# Reading a minibinder interface, swap by swap

A methionine on a strand of the 4-hydroxyphenylacetate decarboxylase small subunit, from Enterobacteriaceae, sits among aromatic side chains at the site studied here. An 80-residue minibinder lies against this target, mainly through its second and fourth helices. All structures are computer models, and all binding outcomes are predictions from them rather than measurements.

Target: MSMEYTCNDCQKCAPFDVFKGTCEQSQQRVLLDSPINGCAAFVRKNQCKFCQRYCVKAGTEFVGQCHDKMVYPTMSACETFQPLI

Starting binder: HLKRRLDRELEKAEKGTILSRSLYVSILDLIVEQINKGILSEKDIKKIKRKLKKVLKRQKSKRRAKIIGKIFEEILDYNN

Every swap is in the binder. Each mutant is built on, and compared with, the template: the best design so far.

## L28Y/R64E/K70R

Leu28, on helix 2, rests against target Tyr72. On helix 4, Arg64 touches target Val18 and Phe19, while Lys70 pairs with target Glu61 and leans on Phe62. Does this mutant improve on the template's binding?

Prediction: No, binding declines, and the template stays. Tyr28 adds a hydrogen bond to the target's Phe62 backbone, Glu64 trades Val18 for a salt bridge with target Lys20, and Arg70 keeps lysine's partners. These contacts do not explain the loss, and no single swap can be blamed.

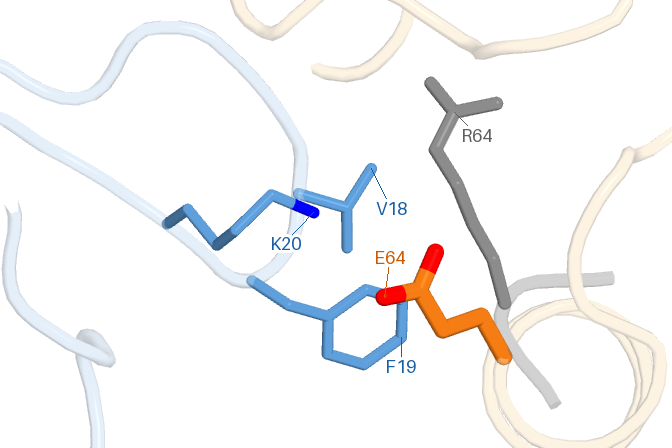
R64E beside target Val18, Phe19 and Lys20, with the old side chain gray, the new one orange and target residues blue. Dashes in these pictures mark polar contacts in a single prediction; the text goes by what most predictions agree on, which may be fewer bonds.

## R64N

A shorter, neutral amide replaces Arg64 over target Val18 and Phe19. Is binding tighter, looser or the same?

Prediction: About the same, so Arg64 stays. Asn64 keeps only Phe19, while binder Arg21 gains contact with target Asp17 and a hydrogen bond to the Val18 backbone. Arginine's long reach seems dispensable.

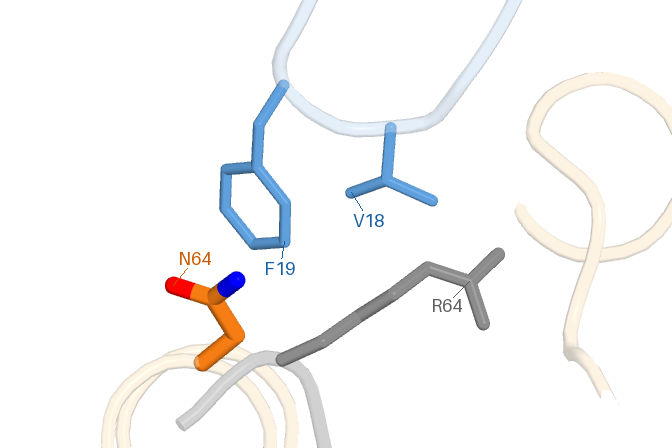
R64N with target Val18 and Phe19.

## L28I

Leu28, against target Tyr72, becomes its isomer isoleucine. How does the mutant rank against the template?

Prediction: Level with it, and Leu28 remains. Ile28 meets the same ring, which apparently accepts either aliphatic shape.

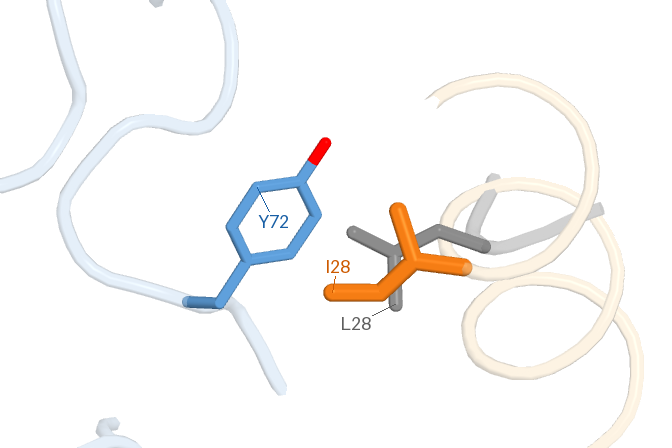
L28I with target Tyr72.

## R63K

Arg63, on helix 4, lies against target Phe19. Does lysine improve binding?

Prediction: No, binding is on a par, and the template stands. Lys63 has no lasting contact with the target, suggesting that arginine's touch on the ring adds little.

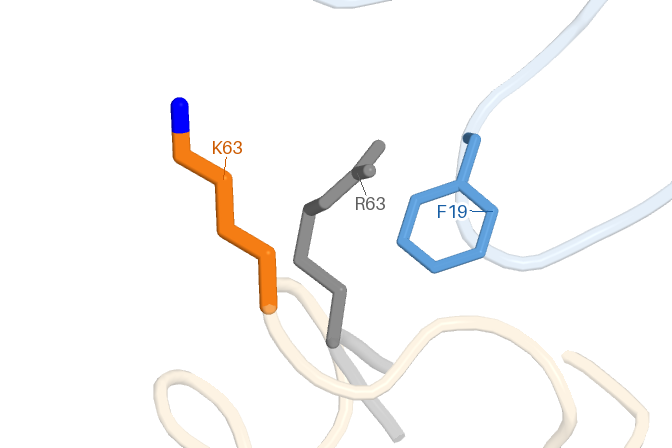
R63K with target Phe19.

## N36G

Asn36, on helix 2, touches target Lys69 and Met70 and hydrogen-bonds to the Met70 backbone. With glycine, is binding tighter, looser or the same?

Prediction: Essentially the same, so Asn36 is kept. Gly36 gives up these contacts. Small gains elsewhere may compensate, or the hydrogen bond may be worth little more than one to water.

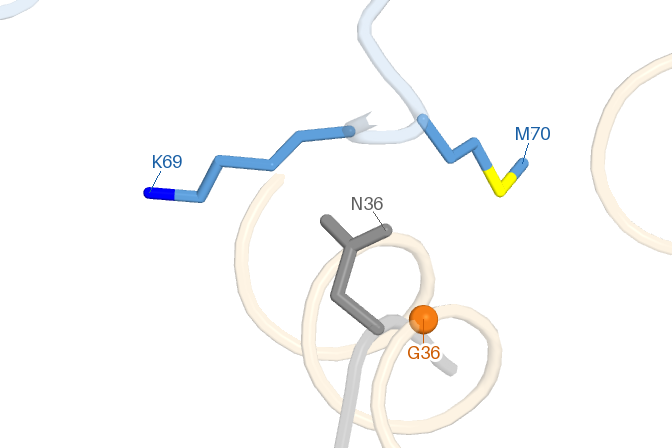
N36G with target Lys69 and Met70.

## K70S

Serine replaces Lys70, which forms a salt bridge with target Glu61 and touches Phe62. Where does this mutant rank?

Prediction: Level with the template, which stays. Ser70 only grazes Phe62. The lost salt bridge seems inessential, as often happens when water competes for both charges.

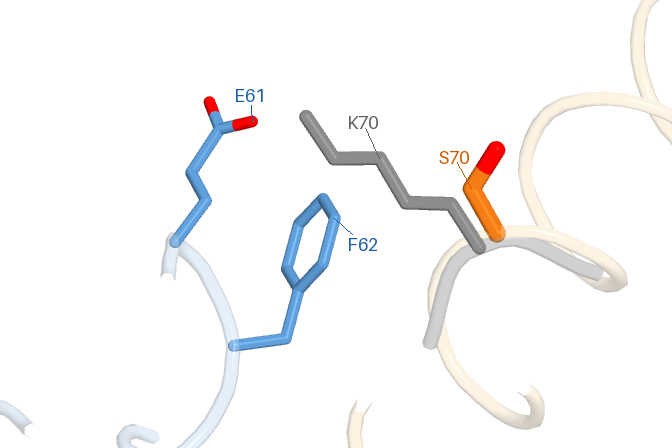
K70S with target Glu61 and Phe62.

## R64E

Arg64, against target Val18 and Phe19, reverses its charge, this time with no accompanying swap. Does binding improve?

Prediction: Yes, binding improves, and this becomes the template. Glu64 keeps Phe19, which binder Ile68 now touches too. Binder Arg21 gains the same contacts as with the neutral Asn64, so charge is the likelier explanation: an acid suits nearby target Lys20, although this model shows no steady salt bridge. The earlier triple mutant's loss therefore probably involves L28Y, K70R or the combination.

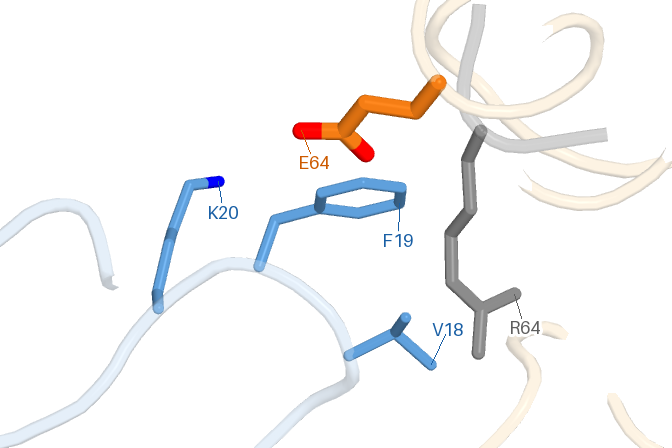
R64E with target Val18, Phe19 and Lys20.

## E74I

Glu74, on helix 4, lies along target Thr60, Glu61 and Phe62, hydrogen-bonding to the backbone of the last two. Does isoleucine make binding tighter, looser or the same?

Prediction: Looser, so Glu74 stays. Ile74 meets target Val63 and Met70 instead, and binder Lys70 loses its salt bridge. A hydrocarbon side chain cannot accept hydrogen bonds, so the likely cost is the grip on the target loop's backbone.

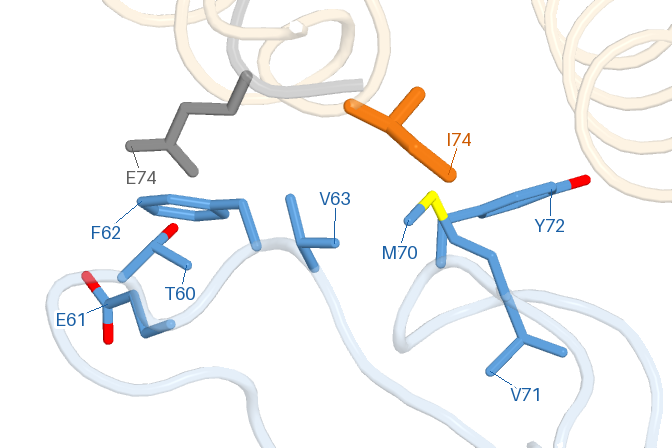
E74I with target Thr60, Glu61, Phe62, Val63, Met70, Val71 and Tyr72.

## E42K

Glu42, on helix 3, makes no steady contact with the target. How does a lysine mutant rank?

Prediction: Level with the template, and the swap is dropped. Lys42 also stays clear of the target, probably too far away for its charge to matter.

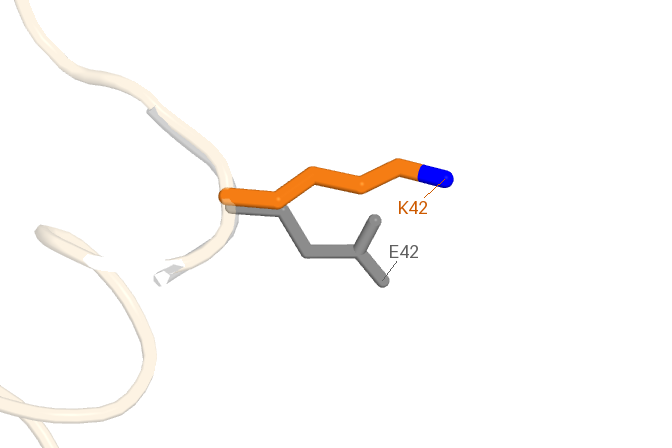
E42K, with no target residue close enough to draw.

## G16K

Gly16 sits in a binder loop without steady target contact. Does lysine there improve binding?

Prediction: Yes, binding improves greatly, giving a new template. Lys16 itself stays off the target, but binder Ile18 now touches target Asp17, and binder Arg21 settles against target Phe16 with a backbone-to-backbone hydrogen bond. Replacing flexible glycine may steady the loop in a shape that fits this strand.

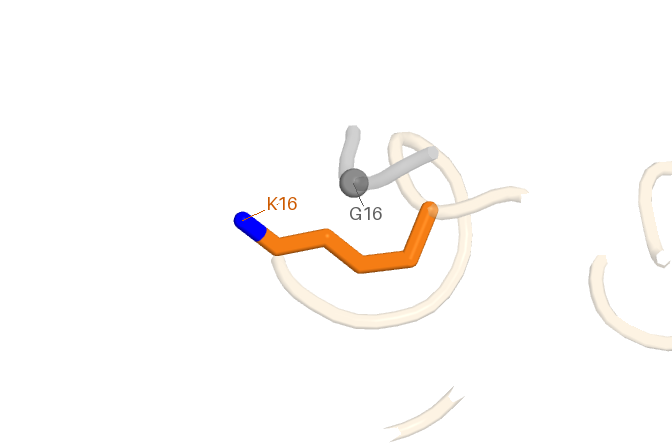
G16K, with no target residue close enough to draw.

## V32A

Val32, on helix 2, nestles against target Met70, Tyr72 and Met75. With alanine, is binding tighter, looser or the same?

Prediction: Much the same, and Val32 remains. Ala32 only brushes the methionines, while binder Ile75 gains target Val63. That repacking may offset the lost bulk.

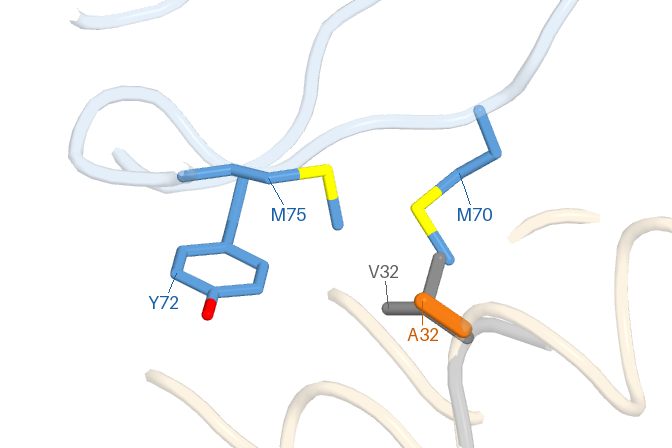
V32A with target Met70, Tyr72 and Met75.

## R21Y/Y78K

Arg21, on helix 2, covers target Pro15, Phe16 and Asp17 and hydrogen-bonds to the Phe16 and Val18 backbones. Tyr78, in the terminal loop, touches target Lys57, Val63 and Met70, and its backbone hydrogen-bonds to Lys57. Where does the double mutant rank?

Prediction: Above the template, so both swaps carry forward. Tyr21 loses the Val18 bond but keeps the other contacts and reaches target Leu32, while Lys78 lets go of the target. A ring plausibly suits the largely nonpolar patch around Pro15, though neither swap is tested alone.

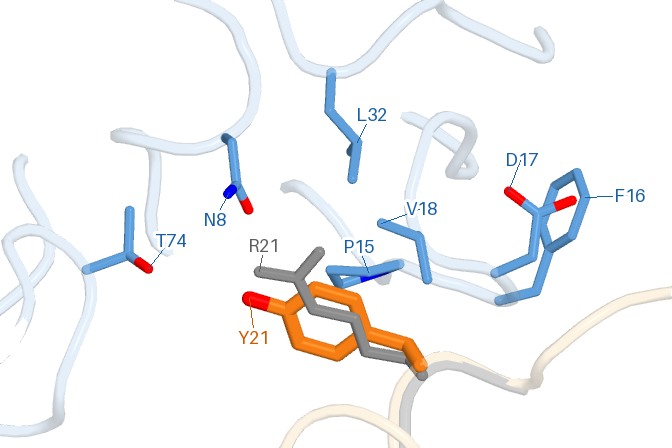
R21Y with target Asn8, Pro15, Phe16, Asp17, Val18, Leu32 and Thr74.

## I68Y

Ile68, on helix 4, sits against target Val18 and Phe19. Does tyrosine improve binding?

Prediction: No, binding declines, so Ile68 stays. Tyr68 keeps only Val18. Binder Ile18, Tyr21 and Tyr24 lose target Asp17, Leu32 and Val18, respectively, and binder Glu64 approaches the like-charged Asp17. The larger ring seems to push its neighbors out of position.

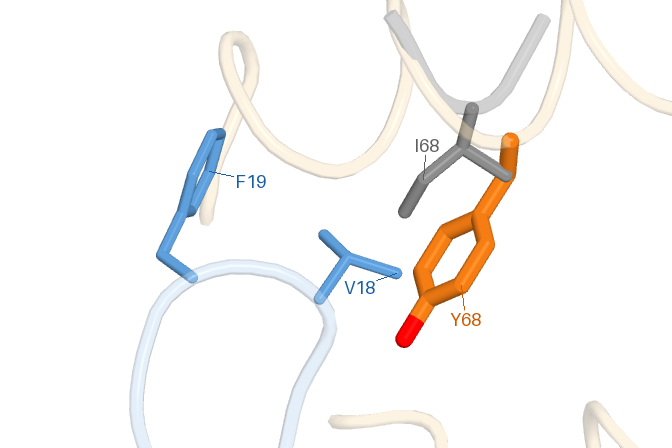
I68Y with target Val18 and Phe19.

## H1N/I71R/K78Y

His1 and Lys78, at opposite ends of the binder, have no steady target contacts, while Ile71, on helix 4, touches target Phe62. Is this mutant's binding tighter, looser or the same?

Prediction: Tighter, and all three swaps enter the template. Asn1 stays off the target. Arg71 lies against Phe62, now joined by binder Leu28 and Ile75, and Tyr78 recovers target Lys57, Val63 and Met70. Restored packing may help, as may arginine's liking for aromatic rings, but the credit cannot be divided.

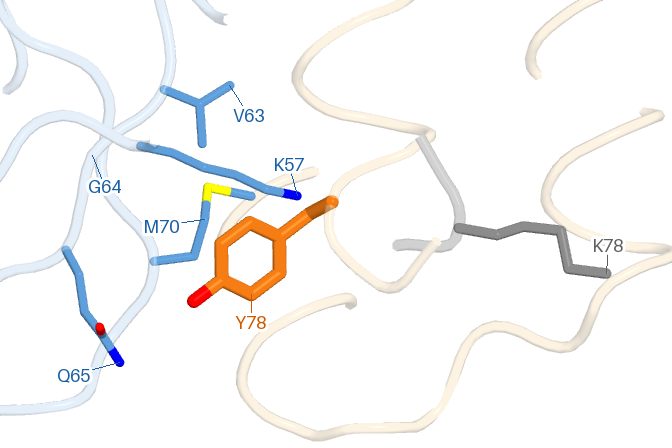
K78Y with target Lys57, Val63, Gly64, Gln65 and Met70, the old binder laid onto the new pose.

## Y21M/E64W

Tyr21 spans target Pro15, Phe16, Asp17 and Leu32. Glu64 touches target Phe19 and, in this template, forms a salt bridge with Lys20. How does the mutant rank?

Prediction: Below the template, which stands. Met21 gains Val18 but loses Leu32 and Phe16, including the backbone hydrogen bond. Trp64 covers Val18 and Phe19 but cannot form the salt bridge. Either loss could be responsible.

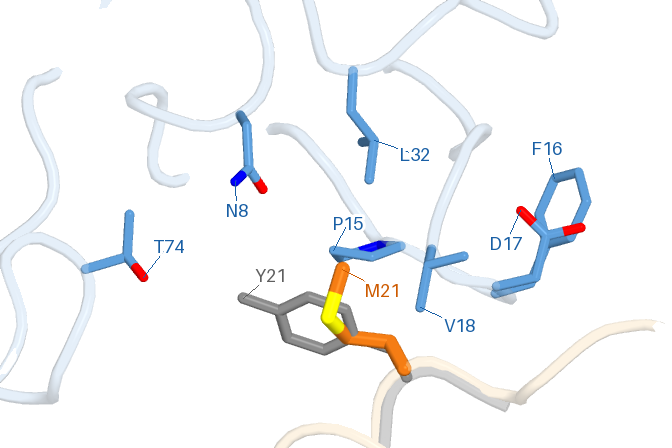
Y21M with target Asn8, Pro15, Phe16, Asp17, Val18, Leu32 and Thr74.

## Y21K/Y24L/Y78L

Tyr21 covers target Pro15 through Asp17 and Leu32, its helix neighbor Tyr24 touches target Val18, and Tyr78 holds target Lys57, Val63 and Met70. Does replacing all three improve binding?

Prediction: No, binding declines sharply, and the template stays. Lys21 keeps only Pro15, Leu24 falls out of contact, and Leu78 loses Met70 and the hydrogen bond to Lys57. Binder Glu64 also nears target Asp17. Losing aromatic packing at both ends of the site probably hurts, though each swap's share is unknown.

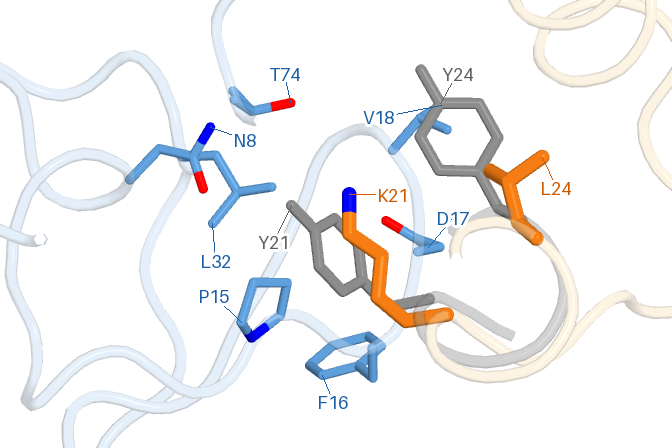
Y21K/Y24L with target Asn8, Pro15, Phe16, Asp17, Val18, Leu32 and Thr74.

## What this target wants

The best design carries H1N/G16K/R21Y/R64E/I71R. It is predicted to bind far better than the starting binder, with a confidently modeled interface.

Final binder: NLKRRLDRELEKAEKKTILSYSLYVSILDLIVEQINKGILSEKDIKKIKRKLKKVLKRQKSKREAKIIGKRFEEILDYNN

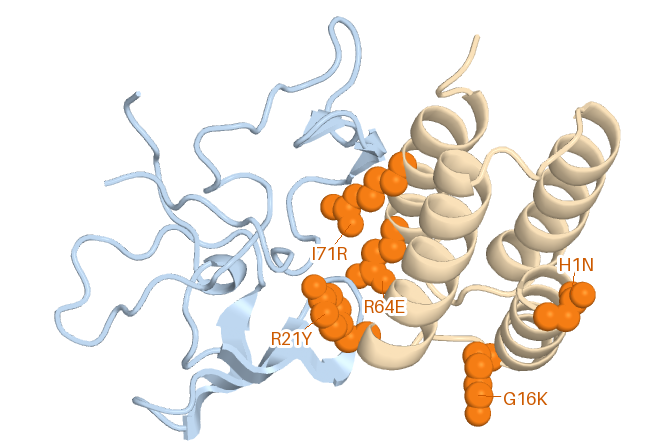
The final complex, with the target pale blue, the binder pale orange and side chains that differ from the start as orange spheres.

Along the target's Pro15 to Lys20 stretch, the predictions favor lysine over glycine at binder position 16, an acid at 64 near target Lys20, and compact Ile68 against target Val18 and Phe19. They also favor designs with tyrosine at 21, although its evidence comes only from combined swaps.

Across the site, they favor Glu74 hydrogen-bonding to the target's Glu61 and Phe62 backbone. Binder Leu28, Arg71 and Ile75 surround target Phe62, and Tyr78 covers target Val63 and Met70, but their individual worth is unresolved. Binder positions 28, 32, 36, 42, 63 and 70 each tolerate the single swap tested.

The predictions argue against a bulky ring at 68, a hydrophobic replacement at 74, giving up Tyr21 and Glu64 together, and stripping the tyrosines at 21, 24 and 78 at once.